Designing a minibinder for a DksA/TraR zinc finger protein

This site asks a binder to handle both signs of charge in a small space. The target, a DksA/TraR C4-type zinc finger domain-containing protein from Myxococcaceae, offers a mostly helical surface where arginines and glutamates lie beside small nonpolar side chains. Covering nonpolar groups is generally favorable, but stripping water from the neighboring charges is costly unless they find new partners.

Target sequence: MSPFRSPLRAHDPMTSQARQMLQRRRDTLRLLLLHAPAPGALPVRQEREELDEVEAALARIEAGRFGTCEHCGGAVGRQRLRAVPEARHCLGCAAERRAALSVP

The starting minibinder, 72 residues long: MSFSERDREYLGILLEWLEIILRMSGDPEFARRLLEAFAENPRRFLDAFKEYGPALTPEEFKRYIRRNFLPQ

A model of the two together, with the target as the first chain:
């Protein structure tokens, strides 16, 4: 048992709810991208990026890493995961990465 | 609809975040749809911001709003 690395287990009700939400979102995005009017359009690019993140989050659930920050190893936070289950980082690390992603 | 003083404080904060989100979006149609949806039911957006705003970055809150308040 991982004592503090992940606050959420695979059988936790929040993890199950997140899995269902992510699966529905994945299916919606796959259909939307299949019927997209033009490859490479900005709205289509954003949906492709979201699909990648949703599929990565489902993989984290299957691997038992749901809710573990990929940068610091701490807890991502239950409120964050309820709203954005595909979140990779806790709020502090996410804020730092957003600032660091400015490219000249 | 009627707003308490507390609701007015949250509305000011929400509008600041929405303005930031809109400037970062680069998507004028998203901005228009967001403003129309907000005007239709401001309370719904205030409630979402109160519950999730402090736990999310602006980009994450934009995604949450798009996913749950603005259908494709």
């Amino acid at each position: 048992m991982s004592p503090f690395r992940s606050p959420l287990r695979a059988h936790d009700p929040m993890t199950s709810q997140a899995r269902q939400m992510l699966q529905r979102r994945r299916d919606t995005l796959r259909l939307l991208l299949l019927h997209a009017p033009a490859p490479g359009a900005l709205p289509v690019r954003q949906e492709r990026e979201e699909l990648d993140e949703v599929e990565a989050a489902l993989a984290r659930i299957e691997a038992g890493r749901f809710g573990t920050c990929e940068h610091c190893g701490g807890a991502v936070g239950r409120q964050r995961l309820r709203a954005v289950p595909e979140a990779r980082h806790c709020l502090g690390c996410a804020a730092e990465r957003r600032a660091a992603l400015s490219v000249p | 609809m009627s707003f308490s003083e507390r609701d007015r404080e949250y509305l000011g904060i929400l509008l600041e975040w929405l303005e930031i989100i809109l400037r970062m979006s680069g998507d004028p149609e998203f901005a228009r749809r967001l403003l129309e949806a907000f005007a239709e039911n401001p309370r719904r957006f205030l409630d979402a911001f109160k519950e999730y705003g402090p736990a999310l970055t602006p980009e994450e809150f934009k995604r949450y709003i798009r996913r749950n308040f603005l259908p494709q």

All structures and binding effects here are computed, and none is an experimental observation.

The starting binder meets the target mainly through helix 3, helix 4 and the loop between them. Every mutation is in the binder, and each variant is built on and compared with the current lead, meaning the best design so far.

1. Y to F at position 52, together with P to Q at position 58, is expected to enhance affinity. In helix 3, the tyrosine rests against target A83, while the phenylalanine also reaches target R82. Position 58, in helix 4, only grazes target R98 with either side chain, and binder E59 loses its salt bridge to that arginine. The broader ring contact may help, but neither mutation can be credited separately. This variant becomes the current lead.

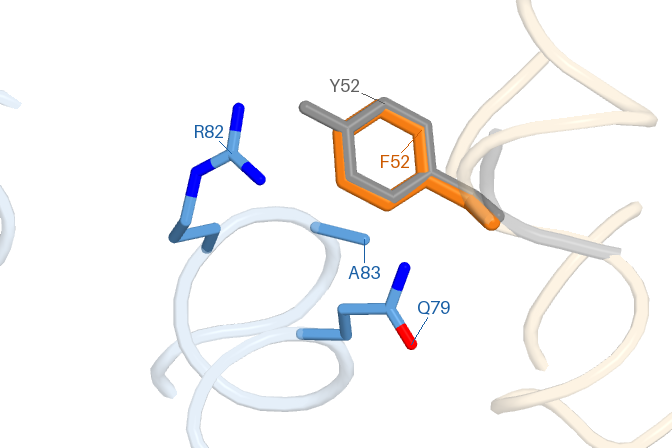
Y to F at position 52, with the old side chain in gray, the new one in orange and target Q79, R82 and A83 in blue. Each close-up shows one of several predicted models, with close polar atoms joined by dashes; the discussion ignores those that don't recur across predictions.

2. Combining E to Q at position 51, Q to D at position 58 and E to Y at position 60 is predicted to destabilize the complex severely. In the current lead, binder E51 and E60 form salt bridges with target R82 and R80, respectively. Removing both carboxylates is a plausible cause, although the variant has no reliable binding geometry in which to check this.

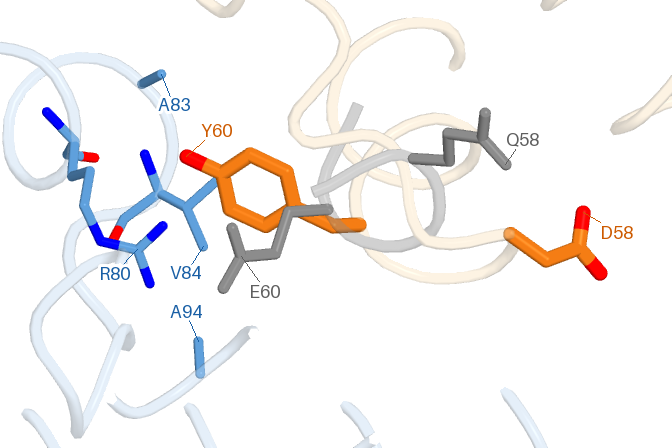
E to Y at position 60 and Q to D at position 58, overlaid on the lead's pose near target R80, A83, V84 and A94.

3. L to W at position 56 is expected to reduce affinity sharply. This loop leucine nestles against target R80, A83 and V84, where it can meet nonpolar groups. With tryptophan, the binder cannot be placed with confidence. The indole is probably too bulky for the space that leucine fills.

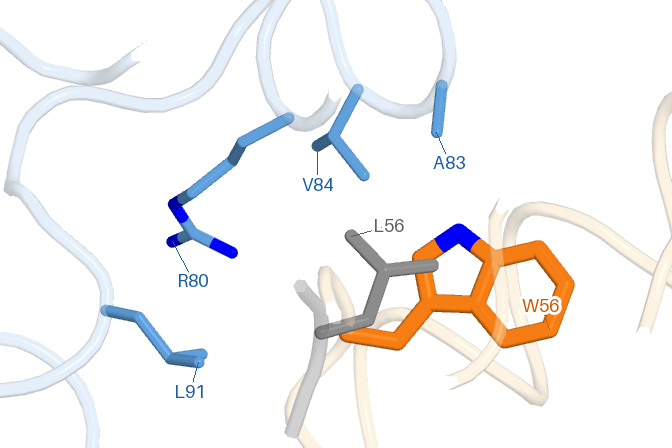
L to W at position 56, with target R80, A83, V84 and L91.

4. A variant with E to H at position 51, F to I at position 52 and E to P at position 60 is predicted to bind far more weakly. Its docking is uncertain. It gives up the acids that pair with target R82 and R80, as well as the ring against target R82 and A83. Proline could also disturb helix 4, so several causes are possible.

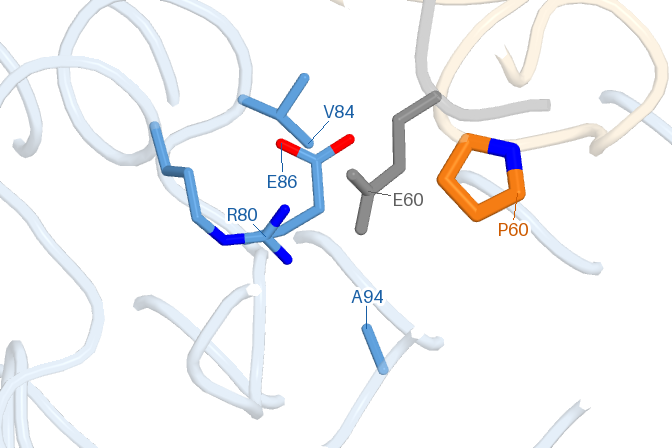
E to P at position 60, superimposed on the lead's pose beside target R80, V84, E86 and A94.

5. L to D at position 56 is predicted to be very harmful. An acid might seem a natural partner for target R80, but no dependable bound arrangement emerges. The leucine also covers target A83 and V84, which cannot compensate a carboxylate for lost water. Taken with variant 3, this suggests that the position needs both moderate size and nonpolar character.

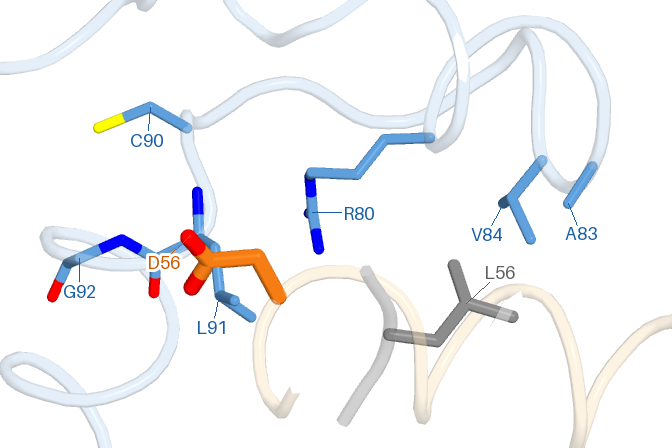
L to D at position 56, overlaid on the lead's pose among target R80, A83, V84 and L91.

6. Pairing A to N at position 55 with T to V at position 57 is expected to reduce affinity greatly. Binder A55, in helix 3, touches target Q79 and makes a backbone hydrogen bond with target R80, while the binder's loop residue T57 lies against target A94. The new side chains cannot be located reliably. Asparagine may disturb this close approach, or the loop may miss the threonine hydroxyl.

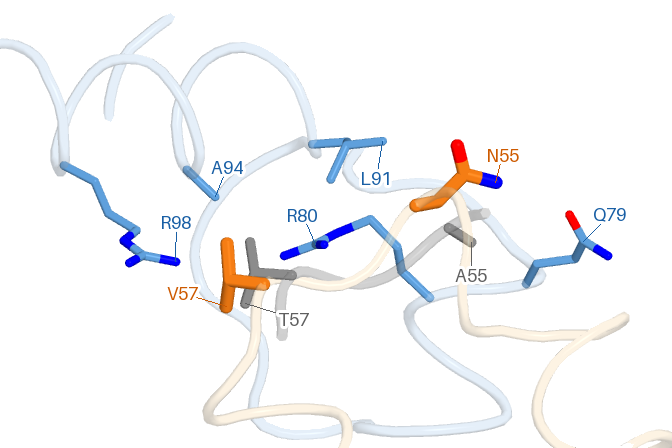
A to N at position 55 and T to V at position 57, set on the lead's pose with target Q79, R80, L91, A94 and R98.

7. F to L at position 52 is predicted to destabilize the complex. Leucine keeps the contact with target A83 but loses the one with target R82, and a new contact between binder R63 and target E50 does not make up the difference. A flat aromatic ring probably spans this surface better than a branched aliphatic chain. Variant 1 remains the current lead.

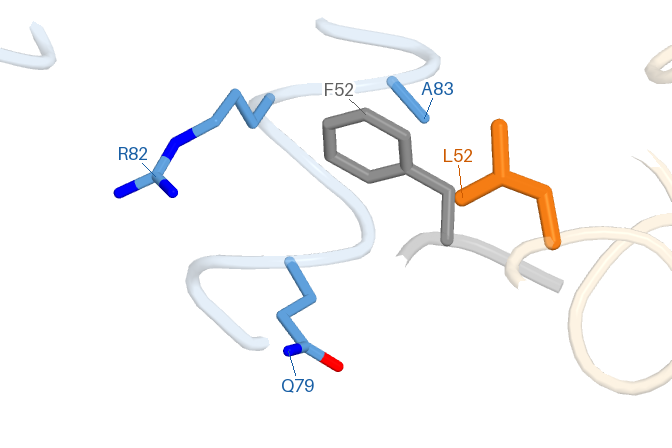
F to L at position 52, beside target Q79, R82 and A83.

8. Together, G to E at position 26, F to Y at position 52 and Q to P at position 58 are predicted to be helpful. Tyrosine now contacts target R82 and A83 just as phenylalanine does, and position 58 still only brushes target R98. Two of the mutations restore starting residues, so the gain over the starting design traces to binder E26. That loop residue has no persistent target contact here, leaving the gain unexplained by the interface. This variant becomes the current lead.

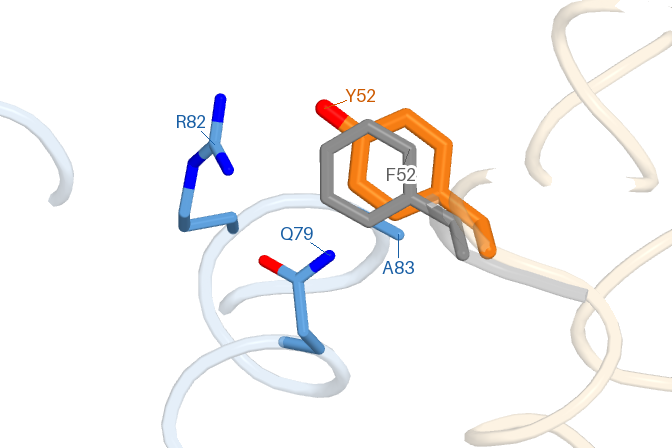
F to Y at position 52, with target Q79, R82 and A83.

9. With Y to I at position 52, E to Q at position 60 and Y to V at position 64, predicted affinity falls steeply. In the current lead, both tyrosines lean on target A83, one from helix 3 and one from helix 4, and binder E60 pairs with target R80. The variant has no trustworthy placement, perhaps because it sheds aromatic surface and a charge pair at once.

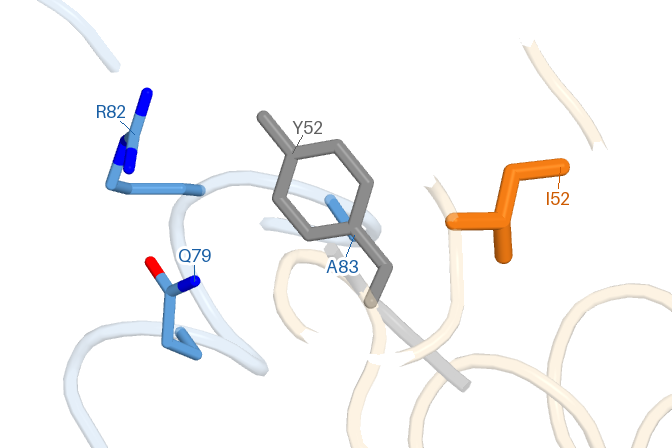
Y to I at position 52, superimposed on the lead's pose near target Q79, R82 and A83.

10. E to V at position 51 plus Y to W at position 52 is predicted to be harmless, with affinity about unchanged. Valine loses the salt bridge to target R82 but keeps the backbone hydrogen bond with target Q79. Tryptophan retains the contacts with target R82 and A83 and extends to Q79. The larger ring may offset the lost charge pair, or both changes may matter little. The current lead stays.

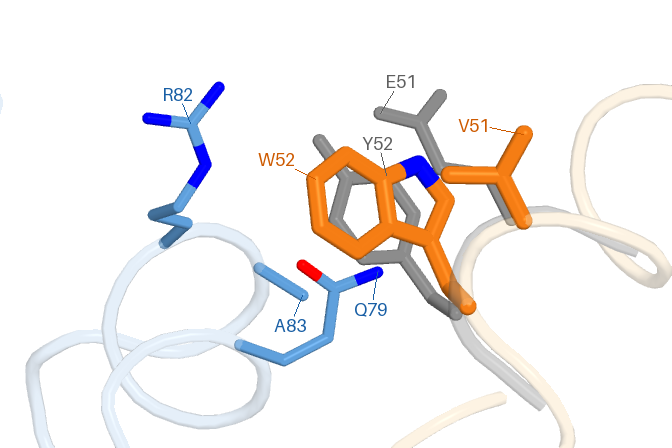
Y to W at position 52 and E to V at position 51, beside target Q79, R82 and A83.

11. E to K at position 60 is predicted to destabilize the complex greatly. The glutamate's salt bridge with target R80 is no longer possible, and the binder's placement becomes uncertain. Lysine would bring a positive charge toward that arginine, so repulsion probably adds to the loss of attraction.

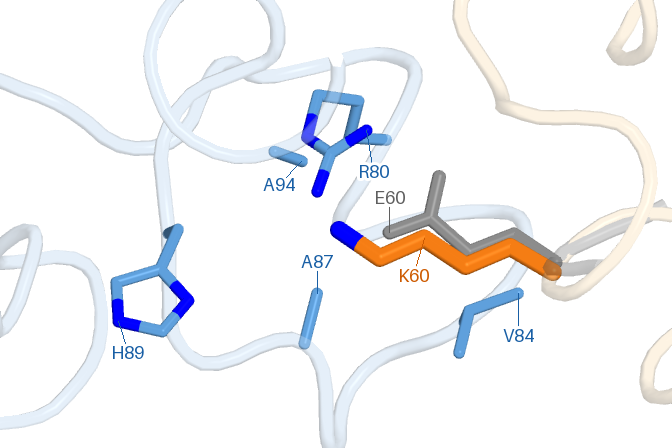
E to K at position 60, overlaid on the lead's pose with target R80, V84, A87, H89 and A94.

12. The combination of I to T at position 20, M to R at position 24 and E to R at position 40 is expected to be very harmful. These positions, in helices 1 and 2, make no lasting target contact in the current lead, so lost contacts do not explain why the variant lacks a reliable docking. Replacing two hydrophobic residues with polar ones might upset the binder's own fold.

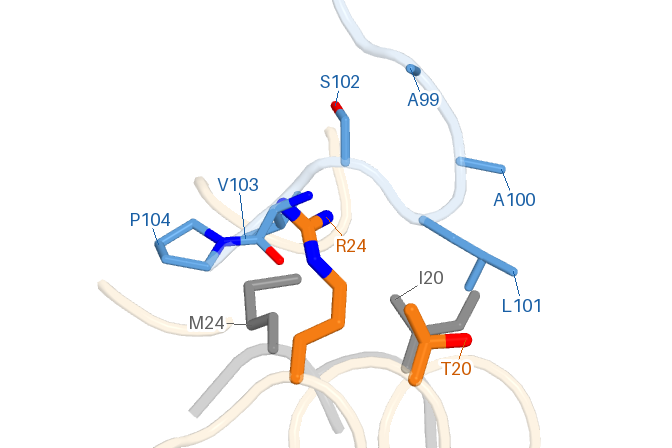
M to R at position 24 and I to T at position 20, set on the lead's pose with target residues A99 through P104.

13. E to Y at position 60, this time alone, is expected to reduce affinity sharply. Tyrosine cannot replace the salt bridge to target R80, and no convincing bound structure results. Since this side chain is neutral, a large predicted loss does not require charge reversal. The missing acid, the added bulk or both may be responsible.

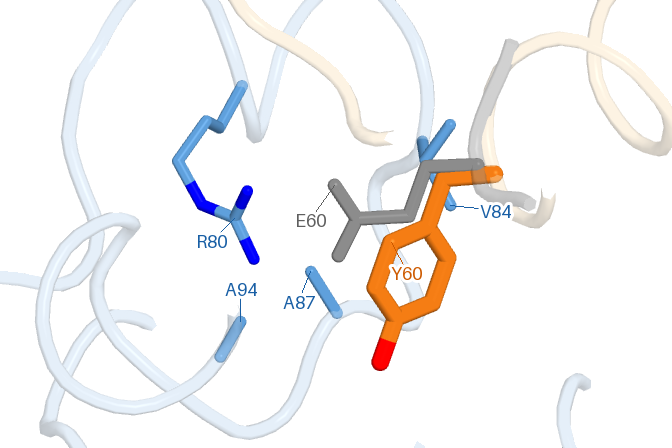
E to Y at position 60, superimposed on the lead's pose beside target R80, V84, A87 and A94.

14. E to D at position 60 is predicted to stabilize the complex. Aspartate preserves the salt bridge with target R80 on a side chain that is one methylene shorter. Elsewhere, binder E26 gains a salt bridge with target R45. The shorter acid may sacrifice less flexibility on binding, or let the binder settle so that both pairs can form. This variant becomes the current lead.

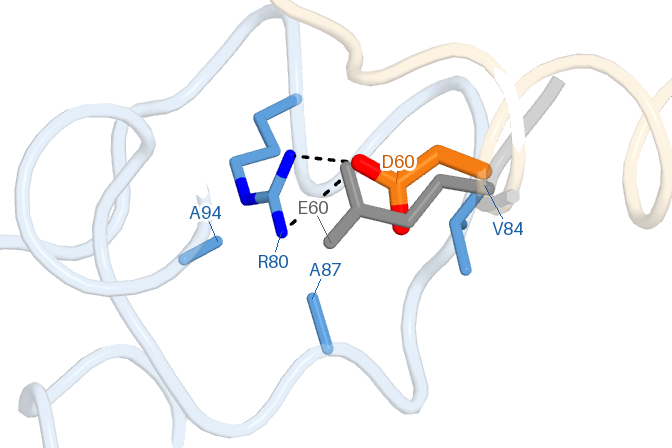
E to D at position 60, with target R80, V84, A87 and A94.

15. E to D at position 26, along with R to K at position 63, is expected to reduce affinity. Both mutations conserve charge, yet binder D26 no longer pairs with target R45. In helix 4, binder R63 lies against target E50 and forms a salt bridge with target E86, whereas lysine only skims target V84 and E86. Shorter reach could matter at either position, and the variant is not kept.

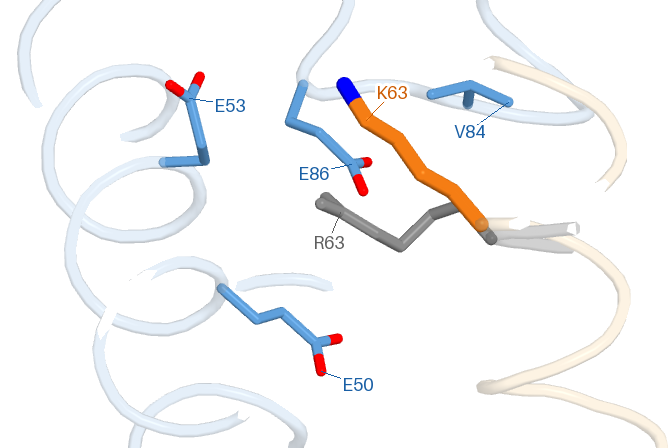
R to K at position 63, among target E50, E53, V84 and E86.

16. Making D to L at position 27, D to Y at position 60 and R to H at position 66 together is predicted to be severely harmful. Binder D27 has only glancing contact with target L42, P43 and Q46, but binder D60 pairs with target R80, and binder R66 with target E47 and E50. The variant's geometry is unresolved. Variant 13 makes the tyrosine a likely contributor, without clearing the other mutations.

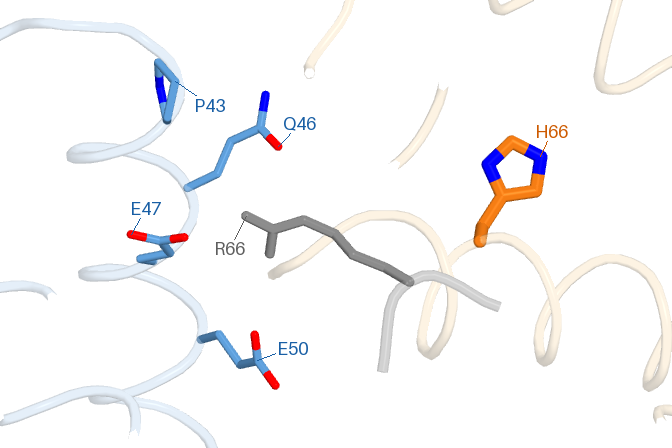
R to H at position 66, overlaid on the lead's pose near target P43, Q46, E47 and E50.

17. A to K at position 55 with R to I at position 66 brings a large drop in expected affinity. Lysine preserves alanine's contacts with target Q79 and R80, including the backbone hydrogen bond. Isoleucine, in helix 4, gives up the salt bridges to target E47 and E50 and hardly reaches target R25. Binder E26 also loses its pairing with target R45, and binder E51 its backbone hydrogen bond with target Q79. The lost charge pairs are a plausible cause, though neither mutation is tested alone.

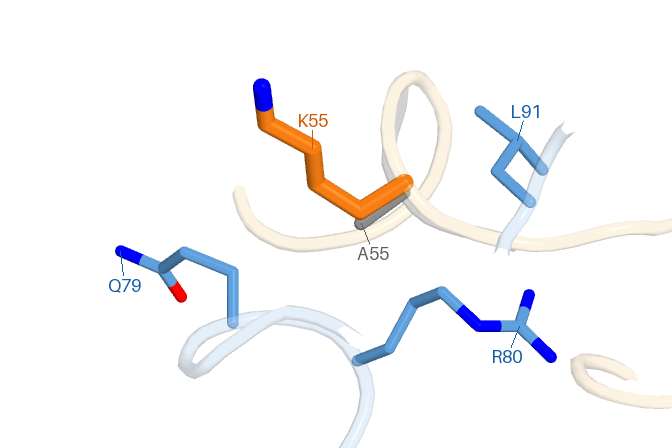
A to K at position 55, beside target Q79, R80 and L91.

18. R to V at position 67 is predicted to be harmful. This helix 4 arginine rests against target M21 and R25 and forms salt bridges with target E50 and E86. Valine keeps only the contact with target R25. Nearby, binder R63 loses touch with target E50, and binder R66 loses its bridge to target E47. The arginine's charge network appears to be worth more than any relief from repulsion by target R25.

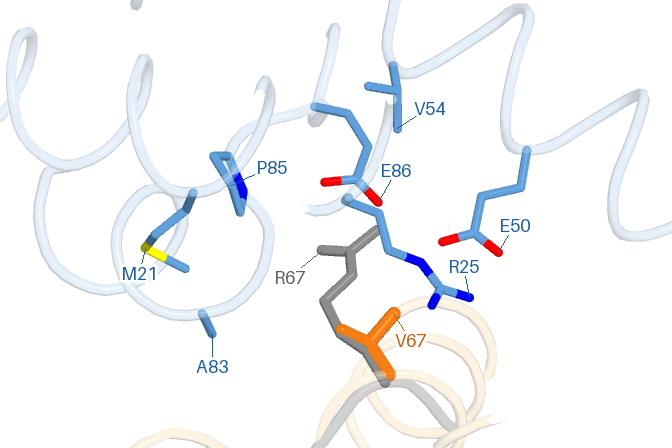
R to V at position 67, with target residues including M21, R25, E50 and E86.

19. Y to R at position 52, L to T at position 56 and R to H at position 63 are jointly predicted to destabilize the complex severely. In the current lead, binder Y52 covers target Q79, R82 and A83 and hydrogen bonds to that arginine. Binder L56 contacts target R80 and A83, and binder R63 pairs with target E86. The variant cannot be positioned reliably, but a positive charge beside target R82, less nonpolar surface and a mostly neutral histidine could all contribute.

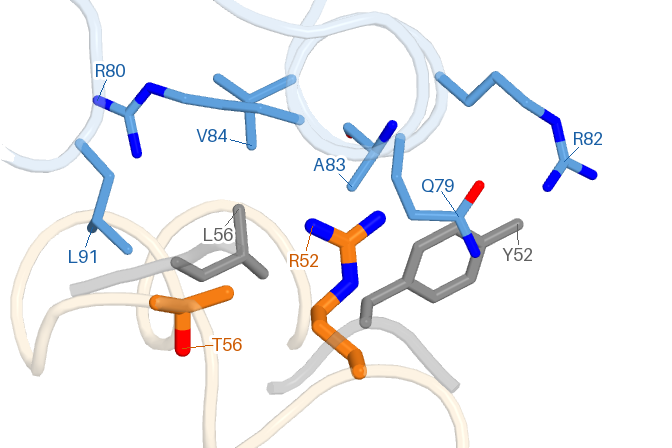
Y to R at position 52 and L to T at position 56, set on the lead's pose with target Q79, R80, R82, A83 and V84.

The best design overall is variant 14, which has a confidently modelled interface and is predicted to bind far better than the starting design. It differs from the start only by G to E at position 26 and E to D at position 60.

Final sequence: MSFSERDREYLGILLEWLEIILRMSEDPEFARRLLEAFAENPRRFLDAFKEYGPALTPEDFKRYIRRNFLPQ

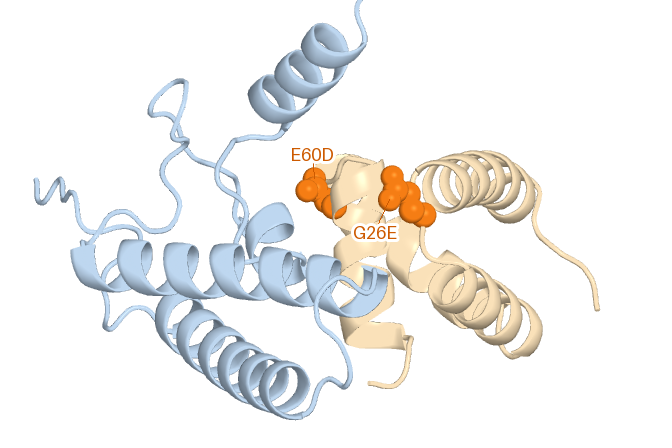
The whole final complex, with the target in pale blue, the binder in pale orange and the side chains that differ from the start as orange spheres.

For this target, the predictions favor a closely fitted nonpolar contact around target A83, flanked by matched charges. On the binder, that means leucine at position 56, where both tryptophan and aspartate fare badly, and an aromatic ring at position 52, where tyrosine, phenylalanine and tryptophan all appear acceptable. Binder A55, T57 and Y64 complete this surface, although none is tested by itself.

The clearest charge preference is for an acid at binder position 60 facing target R80, with aspartate favored over glutamate. Binder E26 and E51 add pairings with target R45 and R82, though the latter seems dispensable when position 52 is tryptophan. Opposite target E47, E50 and E86, the predictions favor arginines at binder positions 63, 66 and 67, with the most direct evidence at 67.

The predictions argue against a positive or bulky neutral residue at position 60, against trading the interface arginines for aliphatic side chains, and against assuming that residues of equal charge are interchangeable. They also favor leaving binder I20, M24 and E40 in place, since changing them together is expected to cost a great deal of affinity even though none steadily touches the target.